# Substitutions in a minibinder designed against ribosomal protein bS6

The target is small ribosomal subunit protein bS6 from the PVC group.

Target sequence: MEEGALNKYEAMIILADAVKDTAMEDAIGHVRAEIKKLGGEVDSTTRLGKRAFARPLNKKDAGNYVLIVFSIEGGQLKPLQARLKLSEEVFRTQIVRARPRPASPAKVAEDVLNDNA

Starting binder sequence: SDEEREQARRLVRELIEEIKERGEPFTEEDWHPIRMMAVFNFDLNEEQIDELEENRFEFIKEFLQ

Structure prediction before any mutation:
């Protein structure tokens, strides 16, 4: 009986561009609930807003981007994606394994944003 | 394709510029959405994601010039 360790993942969730705020909150809540049902934990949820796609999805050229950072057993990724595909509001998901912070954390990110100030 | 690549670059630039417009210091939390925007729209594989993470600063700087 093997319980795997939880791995950390990042999911980009694409929701329909016509979804109203309340429907968007419901769709996000559904995604978070599906993660929890499979034994995962949601670390953060970030709404990135309505944006274009690099390529059309289902004849649409824009949608609402949501980023969810979460932890789950790796073997549960396929079941999770299958559950999310049943949702009419979720046009696409892409899930990748989170990467640890590099050993040389970027003071450099401050320079990019802060211009030596 | 070239068209898709150009669109992907625009989408990443838009996000980076929005973060810069906040006028607050760039943080680790800002990197997460930038990475995933690039991963999603450039269709990066795992090796390319590792390379992106190693070069996150150079990636962002490219869009601010």
């Amino acid at each position: 009986m093997e319980e795997g360790a939880l791995n950390k993942y990042e999911a980009m969730i694409i929701l329909a561009d016509a979804v109203k705020d309340t429907a968007m909150e419901d769709a996000i809540g559904h995604v978070r609930a599906e993660i929890k049902k499979l034994g995962g934990e949601v670390d953060s949820t970030t709404r990135l807003g309505k944006r274009a796609f690099a390529r059309p999805l289902n004849k649409k050229d824009a949608g609402n981007y949501v980023l969810i950072v979460f932890s789950i057993e790796g073997g549960q990724l396929k079941p999770l994606q299958a559950r999310l595909k049943l949702s009419e509001e979720v046009f696409r998901t892409q899930i990748v394994r989170a990467r640890p912070r590099p050993a040389s954390p970027a003071k450099v990110a401050e320079d990019v944003l802060n211009d030596n100030a | 394709s070239d068209e898709e690549r150009e669109q992907a670059r625009r989408l990443v630039r838009e996000l980076i510029e929005e973060i810069k417009e906040r006028g607050e210091p760039f943080t680790e939390e800002d990197w997460h959405p930038i990475r995933m925007m690039a991963v999603f729209n450039f269709d990066l594989n795992e090796e390319q994601i590792d390379e992106l993470e190693e070069n996150r600063f150079e990636f962002i700087k490219e869009f601010l010039q």

All structures and outcomes described here come from computation, and none has been measured experimentally.

## 1. R56P and L64M

Binder R56, in helix 3, only grazes target P102, and binder L64, near the C terminus, has no stable contact. With R56P and L64M, the variant ranks about level with the starting design, which is retained. P56 now rests against target V108 and M64 against target V112, while the pose shifts and helix 1 trades contacts along target residues 52–55. These rearrangements appear to bring no net benefit.

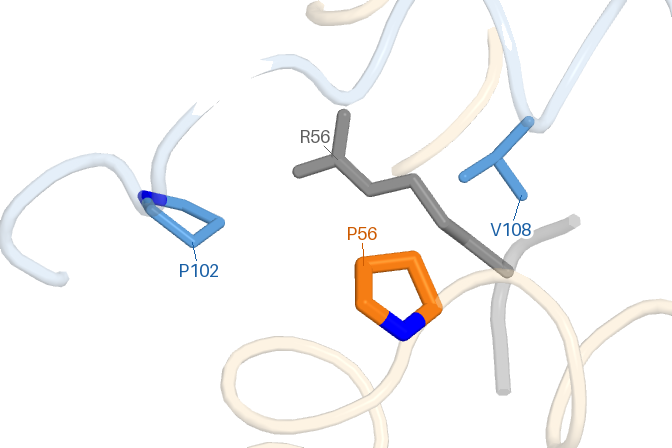
R56P near target P102 and V108, with the old side chain in gray, the new one in orange and target residues in blue. These views use one predicted model apiece and draw its polar contacts as dashes; the text counts only contacts that most of the models share.

## 2. A8M, F40Y, I49T and R56Y

Binder F40, in helix 2, lies against target strand residues M12, I14, Y65, R92 and Q94, and binder I49 against target V96 and R99. Binder A8 and R56 skim target A54 and P102, respectively. The variant ranks far worse and yields no reliable pose. The added hydroxyl at position 40 may be hard to accommodate, but the four effects cannot be separated.

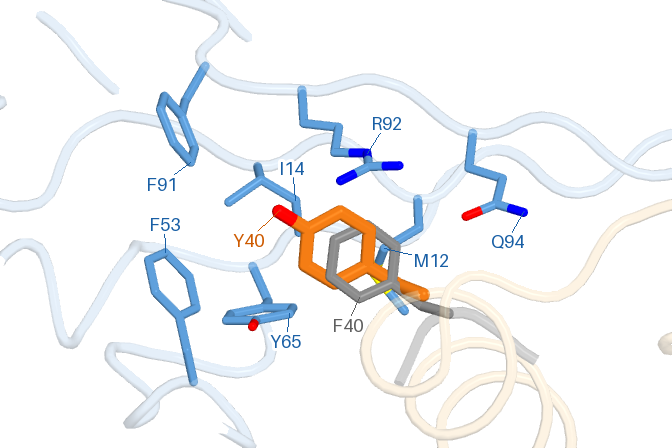
F40Y among target residues including M12, I14, Y65, R92 and Q94.

## 3. K20H, H32R, V39T and N41E

Binder H32 hydrogen-bonds to target E10, and binder N41 to the backbone of target A54. Binder V39 lightly touches target Q94 and V96, while binder K20 has no steady partner. Together the substitutions are expected to enhance affinity, and this variant becomes the best design so far.

R32 forms a salt bridge with target E10 and lies along target L67 and V69, despite the like charge of target K8 nearby. E41 hydrogen-bonds to target Y65, H20 and T39 add no contacts, and the pose shifts. Arginine plausibly suits its site by combining a charged tip with a long aliphatic stem, although its contribution is not isolated.

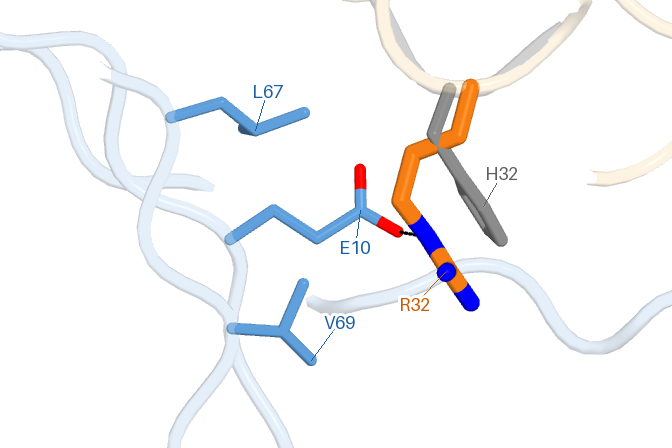
H32R beside target E10, L67 and V69.

## 4. D43T and E53L

Both acidic residues make only marginal contact: binder D43 with target Q94, and binder E53 with target R99, P100 and P102. Replacing them is expected to reduce affinity sharply. Neither T43 nor L53 holds a contact, and the binder moves. Losing two negative charges near an arginine-rich surface may matter more than the sparse contacts suggest.

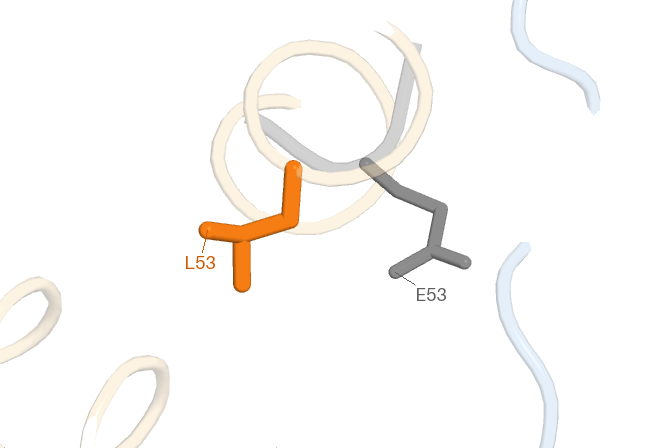
E53L, with the old binder superimposed on the new pose.

## 5. F40I and E53D

Binder F40 covers target M12, I14, Y65 and residues 92–94, while binder E53 sits at the edge of target R99, P100 and P102. This pair ranks better, and both substitutions are carried forward.

I40 keeps the packing with target M12, I14, R92 and Q94, and its backbone gains a hydrogen bond to R92. D53 remains close to target R99, and binder T39 now meets target Q94. The smaller hydrophobic side chain may let helix 2 settle onto the sheet, though the shorter acid could also contribute.

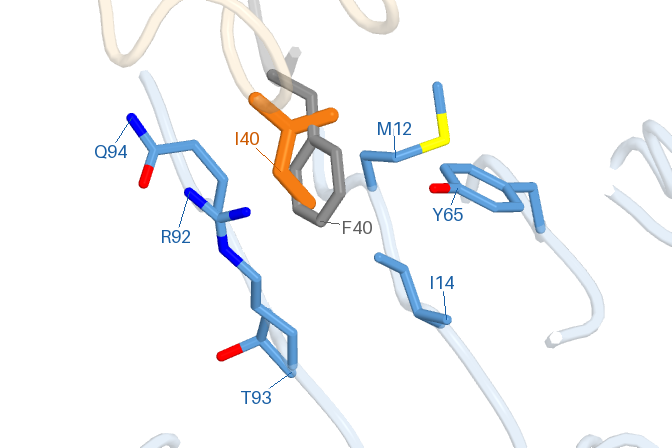
F40I with target M12, I14, Y65, R92, T93 and Q94.

## 6. R10V and F26V

Binder R10 donates a hydrogen bond to the backbone of target A52, and binder loop residue F26 leans on target L113. The variant ranks worse than the best design so far. V10 has no stable contact, V26 merely brushes target P105, and binder Q7 loses its hydrogen bond to target A54. A valine side chain cannot hydrogen-bond, so looser attachment of helix 1 is one possible cause.

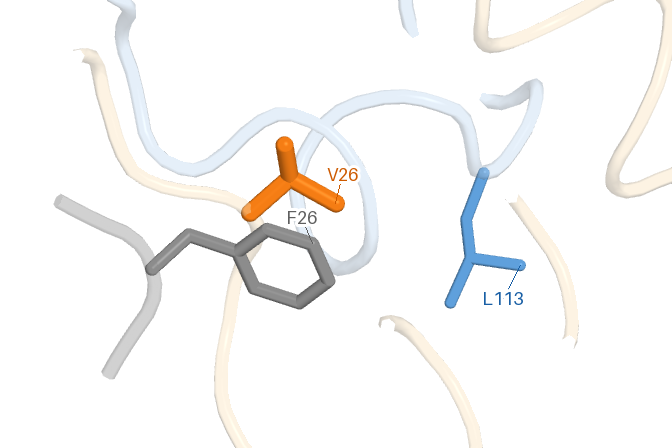
F26V near target L113.

## 7. E3P, L15P, M37F and E46G

Binder E3 and E46 form salt bridges with target R55 and R99, respectively. Binder M37 contacts target Y65, and binder L15 just reaches target R51. Predicted affinity falls steeply with these four substitutions. F37 spreads across target M12, L48, R51 and Y65, but P3 and G46 lose their contacts. The missing salt bridges, along with helix destabilization by proline and glycine, probably outweigh any gain in packing.

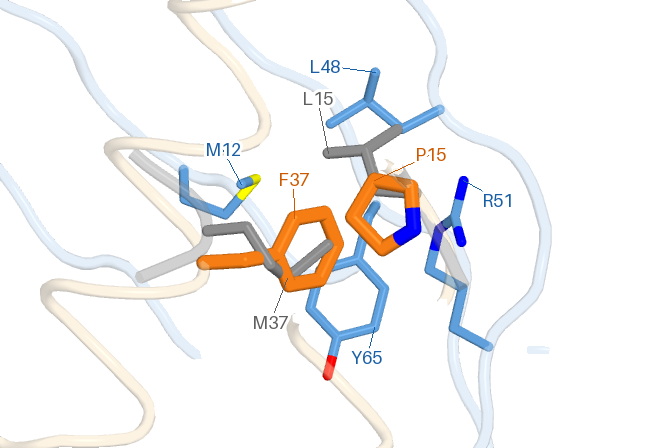
M37F and L15P with target M12, L48, R51 and Y65.

## 8. M36Y and R56I

Binder M36 nestles among target E10, A11, M12, L67 and V96, while binder R56 now rests on target P102. The variant ranks far worse. No dependable pose emerges, so the new contacts are unknown. A rigid tyrosine ring may fit poorly where flexible methionine adapts to the sheet, though R56I cannot be ruled out.

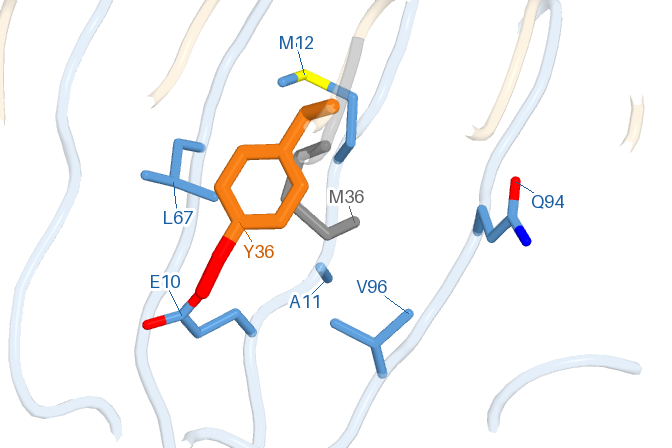
M36Y among target E10, A11, M12, L67, Q94 and V96.

## 9. Q7L and I40V

Binder Q7 contacts target F53 and A54 and hydrogen-bonds to the A54 backbone. Binder I40 sits on target M12, I14, R92 and Q94. These substitutions are expected to reduce affinity. L7 still touches target A54 but cannot make the hydrogen bond, and V40, one carbon shorter than isoleucine, no longer reaches target I14. Either loss could account for the decline.

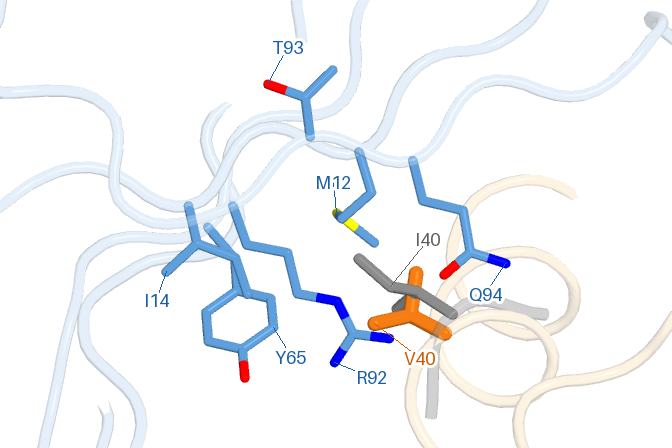
I40V with target M12, I14, Y65, R92, T93 and Q94.

## 10. E24V and L64K

Binder E24 and L64 are loop residues without persistent target contacts. Changing both gives a variant that ranks far worse. The new side chains do not engage the target either, but the pose shifts and binder E4 replaces E3 in the salt bridge to target R55. Contacts at the substituted positions do not explain the result.

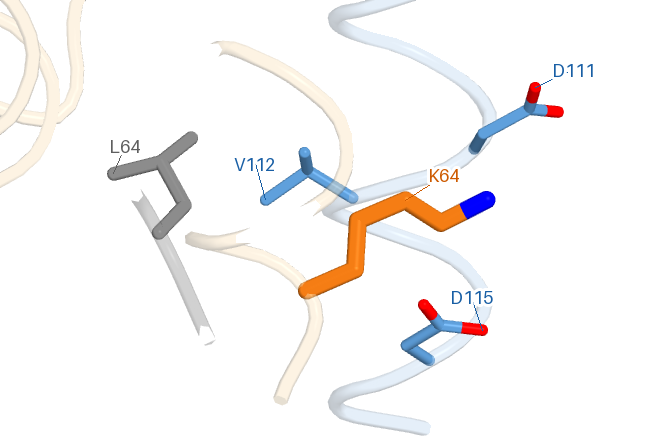
L64K with target D111, V112 and D115, the old binder superimposed on the new pose.

## 11. M36I and D53Q

Binder M36 fills the site formed by target E10, A11, M12, L67 and V96, whereas binder D53 only grazes target R99. The pair is expected to reduce affinity greatly. In a shifted pose, I36 retains only target E10 and V96, and Q53 hydrogen-bonds to the backbone of target P100. Branched isoleucine seems to lack the reach of methionine, and the lost charge at position 53 may add to the cost.

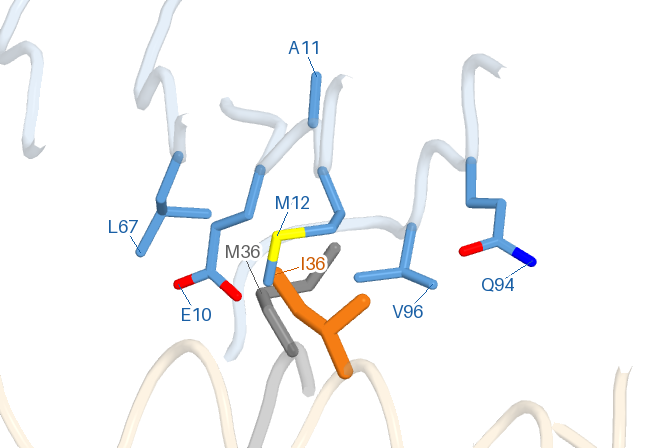
M36I among target E10, A11, M12, L67, Q94 and V96.

## 12. L11D and E28A

Binder L11 lies along target R51, and binder E28 along target R101. Compared with the best design so far, the variant ranks far worse. A28 still contacts target R101, but D11 only skims target A52, and binder E3 and Q7 lose packing. Aspartate does not pair with target R51, suggesting that position 11 is better served by a nonpolar side chain against the arginine stem.

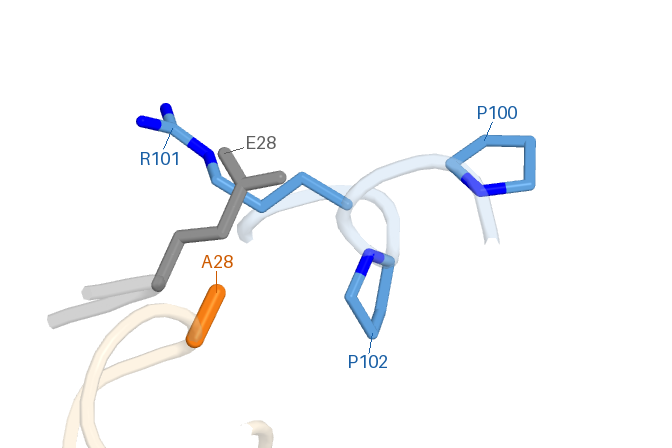
E28A beside target P100, R101 and P102.

## 13. F57Y and K61E

Both binder residues meet the target's C-terminal tail: F57 at target P105, A109 and L113, and K61 at target V112. Predicted affinity is essentially unchanged, and the substitutions are not kept. Neither Y57 nor E61 maintains a contact, and binder F26 and I60 also release target L113. Packing against the tail therefore appears to contribute little.

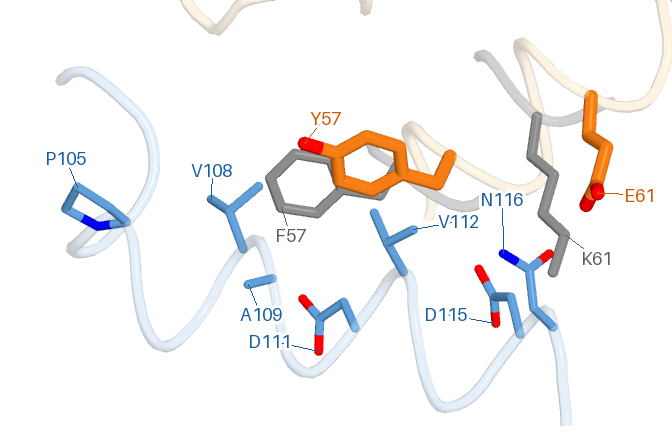
F57Y and K61E with target residues including P105, A109 and V112.

## 14. E3Q, L15I, I49A and D53A

Binder E3 pairs with target R55, and binder I49 presses against target V96 and R99. Binder L15 and D53 lightly touch target R51 and R99, respectively. This combination ranks far worse. Q3 and A49 lose their contacts, I15 and A53 remain peripheral, and binder Q7, R10 and E46 lose hydrogen bonds. Helices 1 and 3 probably both loosen, with no single substitution identifiable as the cause.

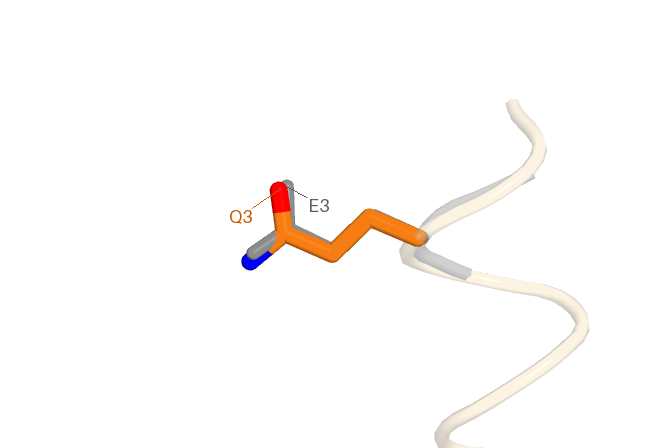
E3Q, with the old binder superimposed on the new pose.

## 15. E14W and D53K

Binder E14 forms a salt bridge with target R51, and binder D53 borders target R99. The substitutions are expected to reduce affinity substantially, and no pose can be assigned with confidence. Tryptophan cannot sustain the salt bridge, and lysine would place positive charge near an arginine, so poorer charge complementarity is a reasonable inference.

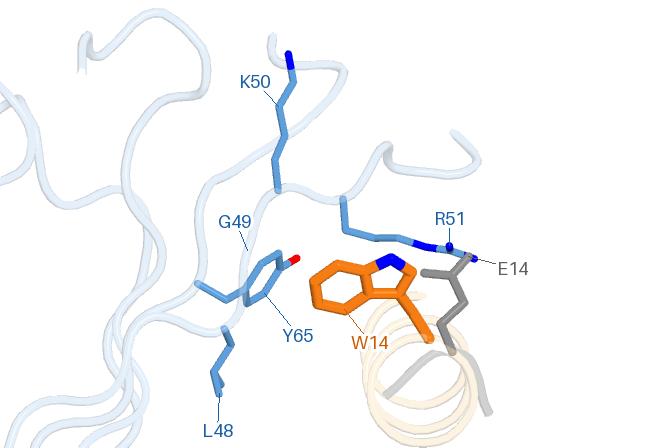
E14W near target L48, G49, K50, R51 and Y65.

## 16. F26M and M36K

Binder F26 contacts target L113, while binder M36 occupies the site between target E10, A11, M12, L67 and V96. The variant ranks far worse and has no trustworthy pose. Although target E10 is nearby, burying lysine among mostly nonpolar residues is likely to be costly. As in variants 8 and 11, however, a second substitution accompanies the loss of M36.

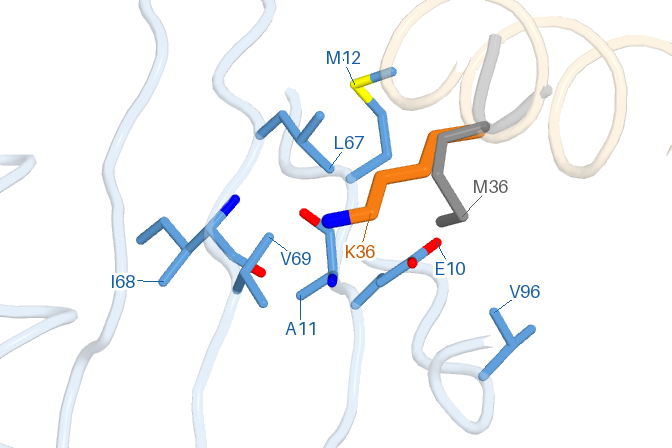
M36K superimposed on the earlier design's pose, with target residues including E10, M12, L67 and V96.

## 17. R56K and F57D

Binder R56 rests on target P102, and binder F57 on target P105, A109 and L113. This variant ranks better and becomes the best design so far. Neither K56 nor D57 has a stable contact, the pose shifts, and binder F26 and E28 give up packing on target L113 and R101. Direct contacts do not explain the gain. Added negative charge might suit the target's basic surface, and the tail again appears dispensable.

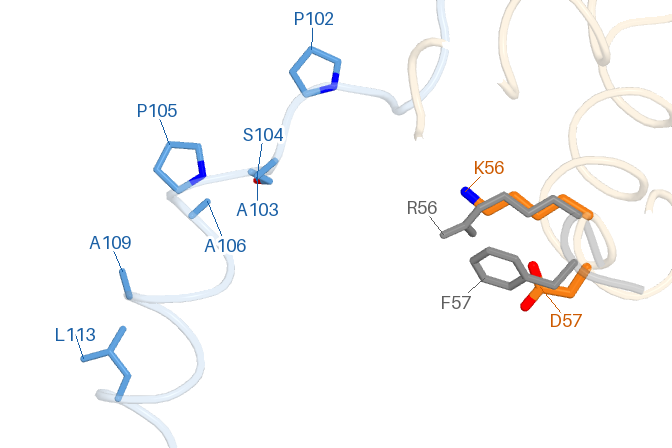
F57D and R56K with target residues including P102, P105, A109 and L113.

## 18. E3K and I49D

Binder E3 forms a salt bridge with target R55, and binder I49 lies against target V96 and R99. Expected affinity drops markedly, and the variant is discarded. It gives no reliable pose. K3 may repel target R55, while D49 would put a charge against nonpolar target V96, and either could disrupt the interface.

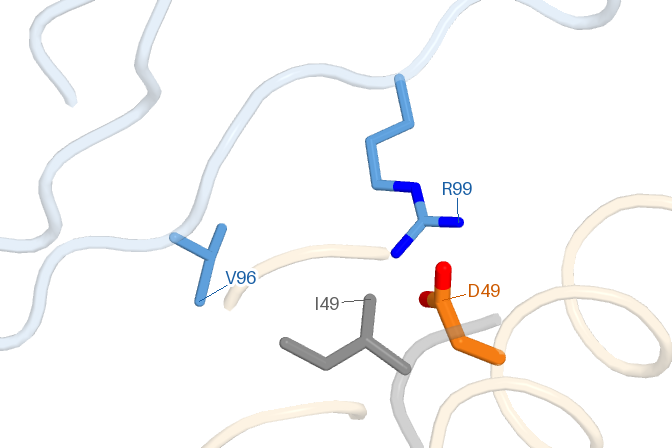
I49D beside target V96 and R99.

## The final design and what the predictions favor

Variant 17 is the best design overall and ranks far better than the start. It carries K20H, H32R, V39T, F40I, N41E, E53D, R56K and F57D.

Final binder sequence: SDEEREQARRLVRELIEEIHERGEPFTEEDWRPIRMMATIEFDLNEEQIDELDENKDEFIKEFLQ

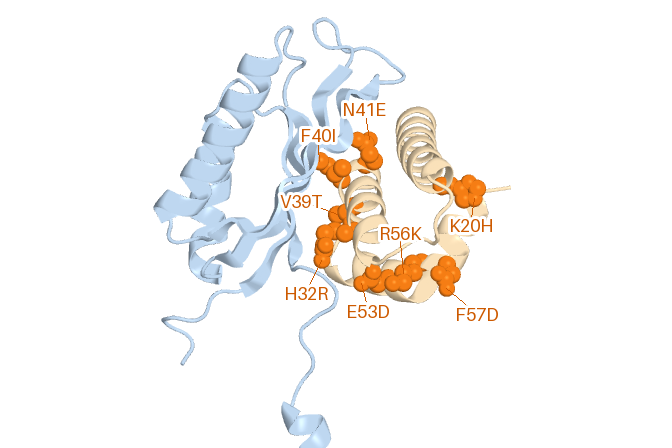
The final complex, with the target in pale blue, the binder in pale orange and side chains that differ from the start as orange spheres.

Because every variant combines substitutions, preferences at single positions are inferences. The predictions favor a hydrophobic center on binder helix 2, laid across the target's sheet. Methionine suits position 36, reaching target M12, L67 and V96, and isoleucine suits position 40, over target M12 and I14. Binder P33 and M37 extend this patch. At its rim, arginines at 32 and 35 pair with target E10, and glutamate at 41 hydrogen-bonds to target Y65.

On the flanking helices, the predictions favor acids facing target arginines: binder E3 toward R55, E14 and E18 toward R51, and E46, D50 and D53 toward R99. They also favor glutamine at 7 for the target A54 backbone, and nonpolar side chains at 11 and 49 for target R51 and V96.

The predictions argue against aromatic, β-branched or charged replacements for binder M36, small or acidic residues at 49, and proline or glycine in the contacting stretches of helix. Every variant that removes the acid at position 53 also ranks far worse. Packing against the target's C-terminal tail offers no evident predicted advantage.